The binder, an antibody Fv, covers a mostly helical surface of a bacterial DUF4160 domain-containing protein, where charged and polar side chains mingle with hydrophobic ones. All structures and binding effects described here come from computation, not measurement.

The target sequence is: MPKYSFLKYGIEIRPNEHNHKGQMAHIHIYIHGEEVGSMFLNGELRDGKLKSKDMKIVRQYVLENADEFQALWNEYQNSAY

The starting heavy and light chains are: VH: QVQLQQSGADLVRPGASVKLSCTASGFDIEDYAIHWVKQRPEQGLEWIGRIFTLIGDTKYAPKFQDKATLTADTSSNTAYLQLSSLTSEDTAVYYCGRLSAKTSWGQGTTLTVSS VL: DIVMTQSQKLMSTSVGDRVSITCKASQIIPFGLAWYQQKPGQSPKPLIYLASTRHTGVPDRFTGSGSGTDFTLTINNVQSDDLADYFCLQRHSGPLTFGAGTKLELK

Backbone model:
């Protein structure tokens, strides 16, 4: 499962999220290796708490890569076995 | 409407520096990277680098690391490309753009370096 | 660096034909393959992203296909307005790299 790194942040798209049918695509956010929340690909926080500066930095990274993250999300939802 | 408006054509001497501008409308440059590309007729398109404008995080192609400096002023929604120690090899059209799936290119700036 | 090779520099065709422009990558490109059209004196125009997805407003006679290292832009029913340079871009790995381009001309 790929992880992306940007500065102190880790970004993860999980392949096997429960009840994934109909679920909006999102990524999980790590700061210094610890999960702090998740974000939808439109830049809205899904869960967790981040400081305002961290939120803005992660958001711009997610928005820049949103189409590639969406493609990876879709591939995970449609992958054979 | 997403647009990127670039500064006008420039004629400069060898050894000088120049700063090209790229102003966005229809989107906030804090939300996306701004990429810069050089185009010469016989060398095609070359990626110079990109800047994440909120924090000034940059990446450059290796051949431009000592030539180009990318900056931004988010209050004016403007990104900049500075080229230093100009030579005739820097004569080109320079584009700024968003290069994600929502691609938008500026109109290009022609830079001519001549004695 | 990932090298993008467009082996045909110039292609001649006729209105109504089907043409295929190829782009070969020196390494696997999972997602970040795009195609652009550029007419003389203009900035590039986006055609295809993610290898096969058409950009908004692009006619359906333009199709992108391929995966891995081998990618193709196909233009069905070529129009006189399609006279342009066509080039690919990979956005998988920095530095981003472009193909050298394929000029399409009409007979």
């Amino acid at each position: 499962m790929p992880k992306y790194s940007f500065l102190k942040y880790g970004i993860e798209i999980r392949p096997n999220e429960h009840n994934h049918k109909g679920q909006m695509a999102h990524i999980h956010i790590y700061i210094h290796g610890e999960e702090v929340g998740s974000m939808f690909l439109n830049g809205e926080l899904r869960d967790g708490k981040l400081k305002s500066k961290d939120m803005k930095i992660v958001r711009q990274y997610v928005l820049e890569n949103a189409d590639e993250f969406q493609a990876l999300w879709n591939e995970y939802q449609n992958s054979a076995y | 409407q997403v647009q990127l408006q670039q500064s006008g054509a420039d004629l400069v001497r060898p050894g000088a520096s120049v700063k090209l501008s790229c102003t966005a409308s229809g989107f906030d440059i804090e939300d996306y990277a701004i990429h810069w590309v050089k185009q010469r007729p016989e060398q095609g398109l070359e990626w110079i680098g990109r800047i994440f404008t909120l924090i000034g995080d940059t990446k450059y192609a290796p051949k431009f690391q000592d030539k180009a400096t990318l900056t931004a002023d988010t209050s004016s929604n403007t990104a900049y490309l500075q080229l230093s120690s100009l030579t005739s090899e820097d004569t080109a059209v320079y584009y700024c753009g968003r290069l994600s799936a929502k691609t938008s290119w500026g109109q290009g700036t022609t830079l001519t370096v001549s004695s | 660096d990932i090298v993008m090779t467009q082996s045909q520099k110039l292609m001649s065709t006729s209105v109504g034909d089907r043409v295929s422009i190829t782009c070969k990558a020196s390494q696997i490109i999972p997602f970040g393959l795009a195609w652009y059209q550029q007419k003389p004196g203009q900035s590039p125009k986006p055609l295809i992203y993610l290898a096969s997805t058409r950009h908004t407003g692009v006619p359906d006679r333009f199709t992108g296909s391929g995966s891995g290292t081998d990618f193709t832009l196909t233009i069905n029913n070529v129009q006189s307005d399609d006279l342009a340079d066509y080039f690919c871009l990979q956005r998988h790995s920095g530095p981003l790299t472009f193909g050298a381009g394929t000029k399409l001309e009409l007979k």

Positions are numbered sequentially along each chain, not by an antibody scheme. Each design is built on, and compared with, the parent sequence, meaning the best design so far.

Do A to N at heavy position 33 and F to Y at heavy position 52 reduce affinity? Yes, predicted affinity falls sharply. In the parent, heavy A33 hydrogen-bonds to target E64 through the backbone, and F52 rests against target F6, Q60, Y61 and E64. The variant cannot be placed reliably, perhaps because larger, more polar side chains crowd this spot.

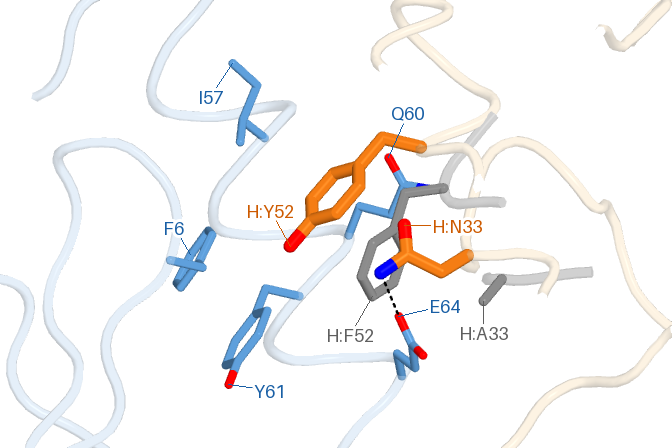
Heavy A33N and F52Y are shown near target F6, Q60, Y61 and E64, with old side chains gray, new ones orange and target residues blue. Throughout, dashed lines are the polar contacts of just the one model drawn; a bond that most other predictions lack is treated as absent in the text.

True or false: F to W at light position 31, with R to Y at light position 91, strengthens binding. False; predicted binding is far weaker. Light F31 lies against target A71 and L72, while R91 has no consistent contact. With no trustworthy model of the new complex, the cause is unclear.

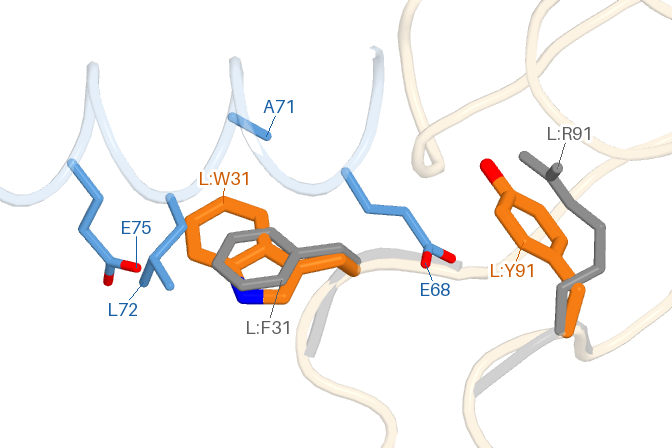
Light F31W and R91Y are overlaid on the parent complex near target E68, A71 and L72.

If L to Y at heavy position 54 and K to R at heavy position 102 were introduced, would binding suffer? No, it is predicted to hold steady. The tyrosine keeps leucine's contacts with target K56 and I57 and also reaches K53, while neither residue at 102 engages the target. The extra contact brings no evident gain, and the parent stays.

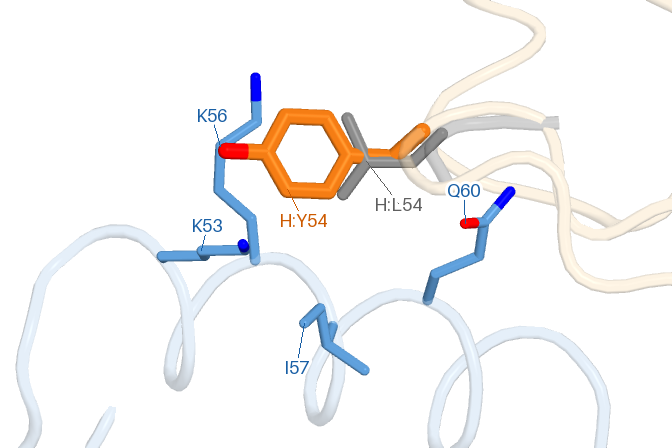
Heavy L54Y is shown with target K53, K56 and I57.

How does a design with L to Q at heavy position 54 and L to Y at light position 50 stack up against the parent? Far behind, in predicted binding. Heavy L54 touches target K56 and I57, and light L50 touches D67 and A71. No dependable arrangement emerges, and either added polarity or added bulk could be responsible.

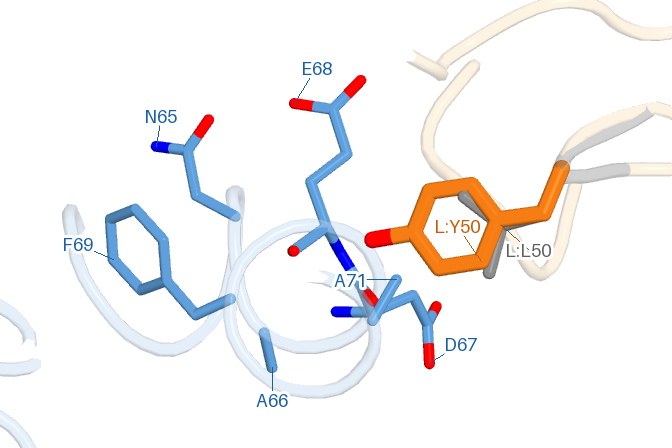
Light L50Y is overlaid on the parent complex near target D67, E68 and A71.

Suppose D to H at heavy position 57 and P to R at light position 30 are introduced. What happens to binding? It is predicted to improve. The histidine meets target F6, as the aspartate does. The arginine forms a salt bridge with target E75, where proline has no lasting contact, and light R91 now engages target E64 and E68. Positive charge plausibly suits this acidic stretch, though the two effects cannot be separated. Both substitutions enter the parent sequence.

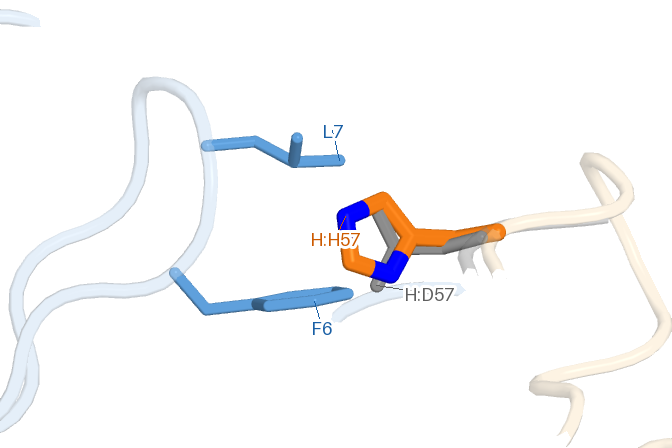
Heavy D57H is shown with target F6 and L7.

Do D to P at heavy position 31 and L to N at light position 50 reduce affinity? Yes, computed affinity decreases. Proline gives up the salt bridge to target R59 and only grazes Q60 and L63. Asparagine keeps leucine's contact with target D67 but loses E68 and A71, so both chains appear to loosen their hold.

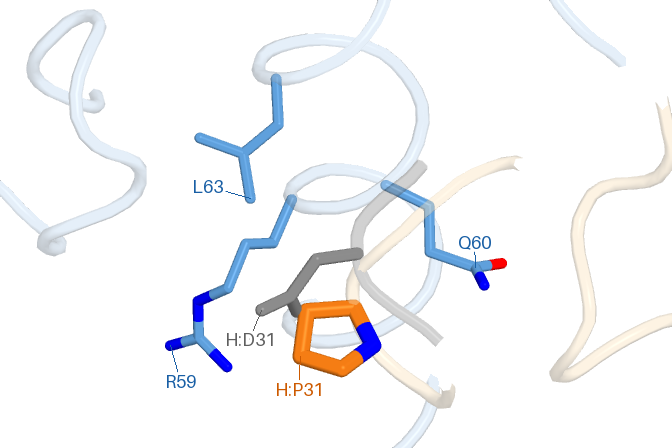
Heavy D31P is shown with target R59, Q60 and L63.

True or false: F to G at heavy position 52, with I to L at heavy position 55, strengthens binding. False; modelled binding is much weaker. Glycine removes the ring that spans target F6, Q60, Y61 and E64, and leucine reshapes the side chain beside target I57. The binder finds no convincing placement, with the missing ring the likelier cause.

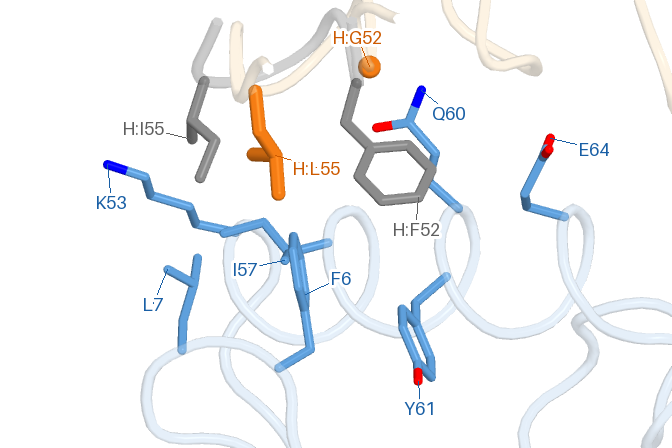
Heavy F52G and I55L are overlaid on the parent complex near target F6, I57 and Y61.

If H to Y at heavy position 35 and T to S at heavy position 53 were introduced, would binding suffer? Yes, it is predicted to weaken. Tyrosine preserves the hydrogen bond to target E64, but serine loses threonine's to Q60. Bonds from heavy I29 to Q60 and light R91 to the E64 backbone also vanish, suggesting a disturbed polar network.

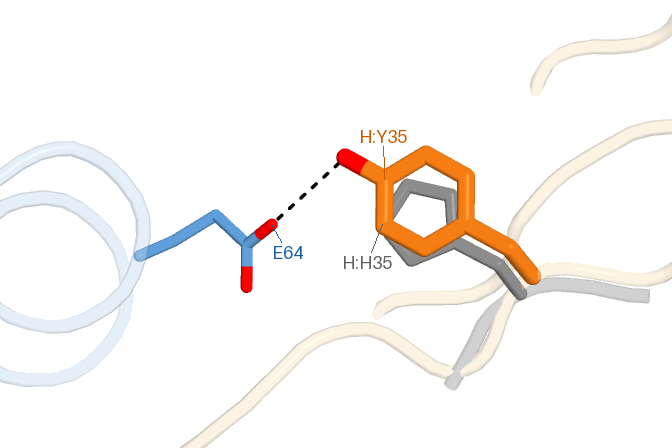
Heavy H35Y is shown with target E64.

How does a design with F to L at heavy position 52 and A to N at heavy position 101 compare with the parent? Its predicted binding is far behind. Leucine still reaches target Q60 and E64 but not the aromatic F6 and Y61, so hydrophobicity alone may be insufficient here. The backbone hydrogen bond between heavy 101 and target D67 also disappears.

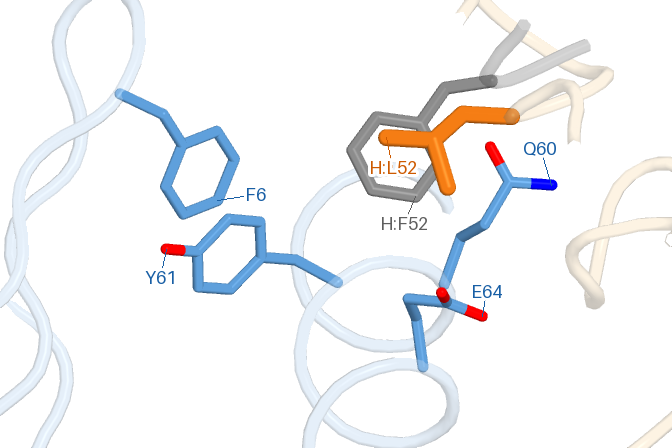
Heavy F52L is shown with target F6, Q60, Y61 and E64.

Suppose F to Q at heavy position 52 and R to N at light position 30 are introduced. What happens to binding? It is expected to weaken greatly. The pair removes both the ring against target F6 and Y61 and the charge that pairs with target E75. The resulting complex is too uncertain for its contacts to be read.

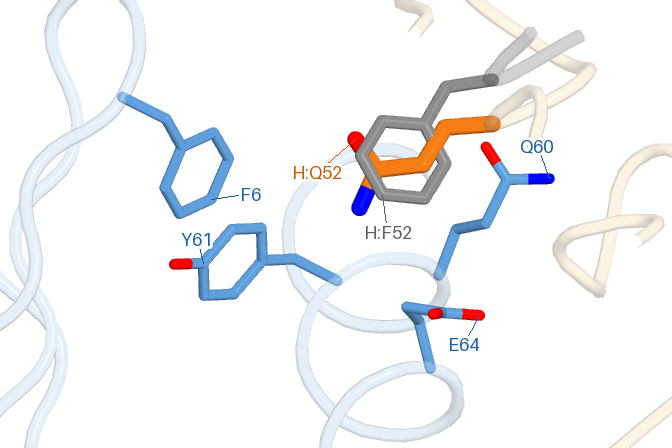
Heavy F52Q is shown with target F6, Q60, Y61 and E64.

Do A to V at heavy position 33 and R to L at light position 30 reduce affinity? Yes, predicted affinity drops steeply. Valine touches target Q60 and E64 but lacks alanine's backbone hydrogen bond to E64, and leucine cannot replace the salt bridge to target E75. Heavy D31 also loses target R59 and L63, possibly because the bulkier valine shifts its loop.

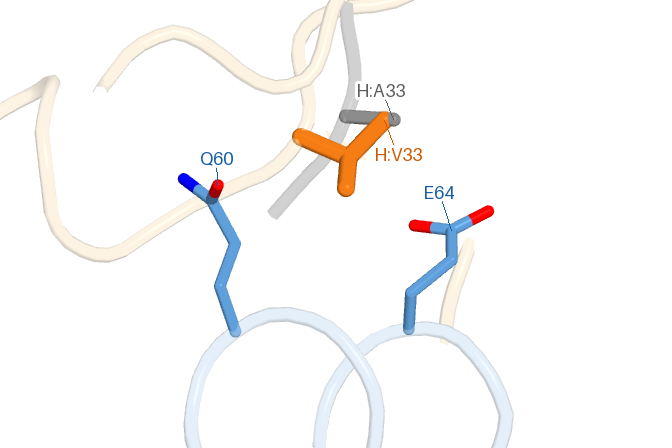
Heavy A33V is shown with target Q60 and E64.

True or false: D to A at heavy position 31, with Y to D at heavy position 32, strengthens binding. False; computed binding is far weaker. The salt bridge to target R59 goes, along with most of both residues' packing on target L63. A backbone hydrogen bond from heavy D32 to target Q60 apparently cannot compensate.

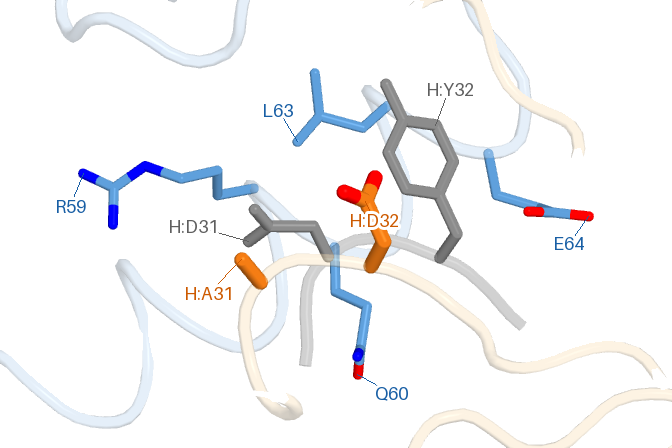
Heavy D31A and Y32D are shown with target R59, Q60 and L63.

If F to I at light position 31 and G to V at light position 32 were introduced, would binding suffer? No, it is predicted to improve. Isoleucine keeps target A71 but releases L72, while valine sits against target D67 and E68, probably filling space that glycine leaves empty. Light R30 adds a salt bridge to target E68, and heavy E30 gains one to K56, although heavy D31 loses R59 and heavy A33 loses its hydrogen bond to E64. Both substitutions join the parent sequence.

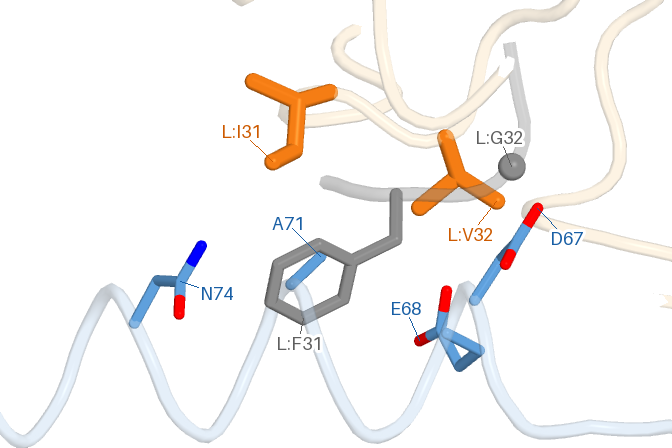
Light F31I and G32V are shown with target D67, E68 and A71.

How does a design with F to D at heavy position 52 and I to L at heavy position 55 stack up? Far behind the parent, in modelled binding. Both original residues touch target F6, and the variant has no reliable placement. Aspartate probably suits neither this aromatic patch nor the like-charged target E64.

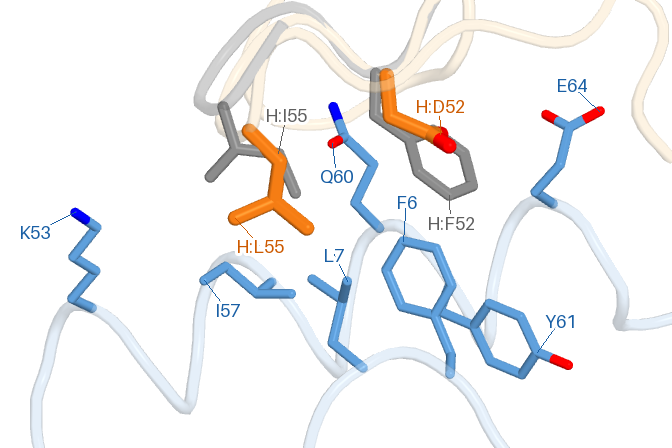
Heavy F52D and I55L are overlaid on the parent complex near target F6, Y61 and E64.

Suppose V to N at light position 32 and R to N at light position 91 are introduced. What happens to binding? It is predicted to weaken greatly. Valine's packing on target D67 and E68 dwindles to a brush with E68, and arginine's salt bridge and hydrogen bond to target E64 disappear. Heavy D31 regains target R59, evidently to little avail.

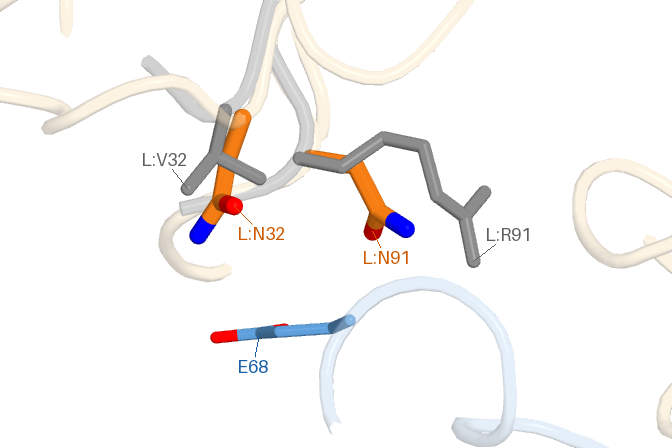
Light V32N and R91N are shown with target E68.

Do E to R at heavy position 30 and R to G at light position 91 reduce affinity? Yes, expected affinity falls sharply. In the parent, heavy E30 pairs with target K56 and light R91 with target E64. Reversing one charge and removing the other plausibly undoes both salt bridges, though no credible complex is available to confirm it.

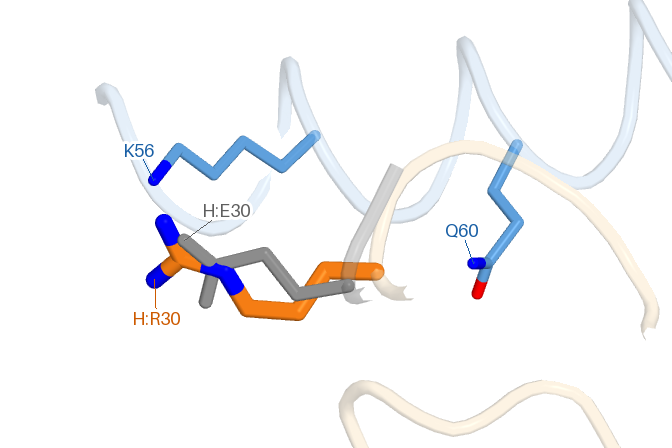
Heavy E30R is overlaid on the parent complex near target K56 and Q60.

True or false: D to Y at heavy position 31, with Y to F at light position 49, strengthens binding. False; predicted binding is weaker. Tyrosine lies against target K56 and R59, where aspartate makes only glancing contacts, and light 49 skims target D67 either way. These contacts do not explain the decline.

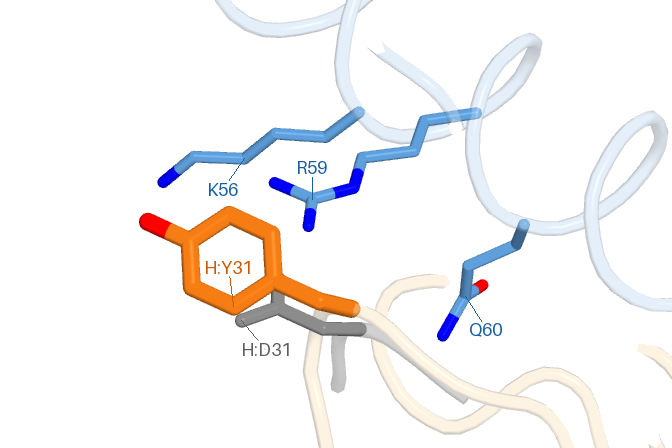
Heavy D31Y is shown with target K56, R59 and Q60.

The best design overall carries heavy H57 and light R30, I31 and V32. It has a confidently modelled interface and is predicted to bind far better than the starting Fv.

Its sequences are: VH: QVQLQQSGADLVRPGASVKLSCTASGFDIEDYAIHWVKQRPEQGLEWIGRIFTLIGHTKYAPKFQDKATLTADTSSNTAYLQLSSLTSEDTAVYYCGRLSAKTSWGQGTTLTVSS VL: DIVMTQSQKLMSTSVGDRVSITCKASQIIRIVLAWYQQKPGQSPKPLIYLASTRHTGVPDRFTGSGSGTDFTLTINNVQSDDLADYFCLQRHSGPLTFGAGTKLELK

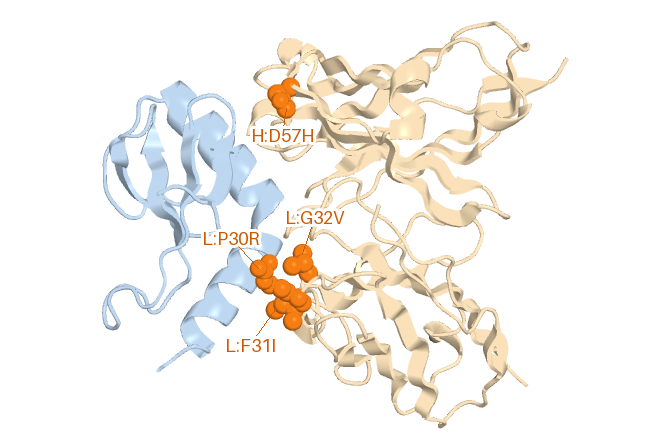
The final complex is shown with the target pale blue, the binder pale orange and the substituted side chains as orange spheres.

Because substitutions come in pairs, preferences at single positions are inferences. The predictions favor phenylalanine at heavy 52, against target F6, Q60, Y61 and E64; every design replacing it fares far worse, even with tyrosine. Around it, heavy I55 and H57 cover target F6, Y32 covers L63, and heavy 54 appears to accept leucine or tyrosine. Target E64 is best served by a small alanine at heavy 33, histidine at heavy 35 and arginine at light 91.

The predictions also favor matched charges, with heavy E30 facing target K56 and light R30 facing E68 and E75, and aliphatic side chains at light 31, 32 and 50 along target D67 to A71. They argue against removing those charges, enlarging heavy 33, putting asparagine at light 32 or 50, or replacing heavy D31, even though its salt bridge is absent from the best design.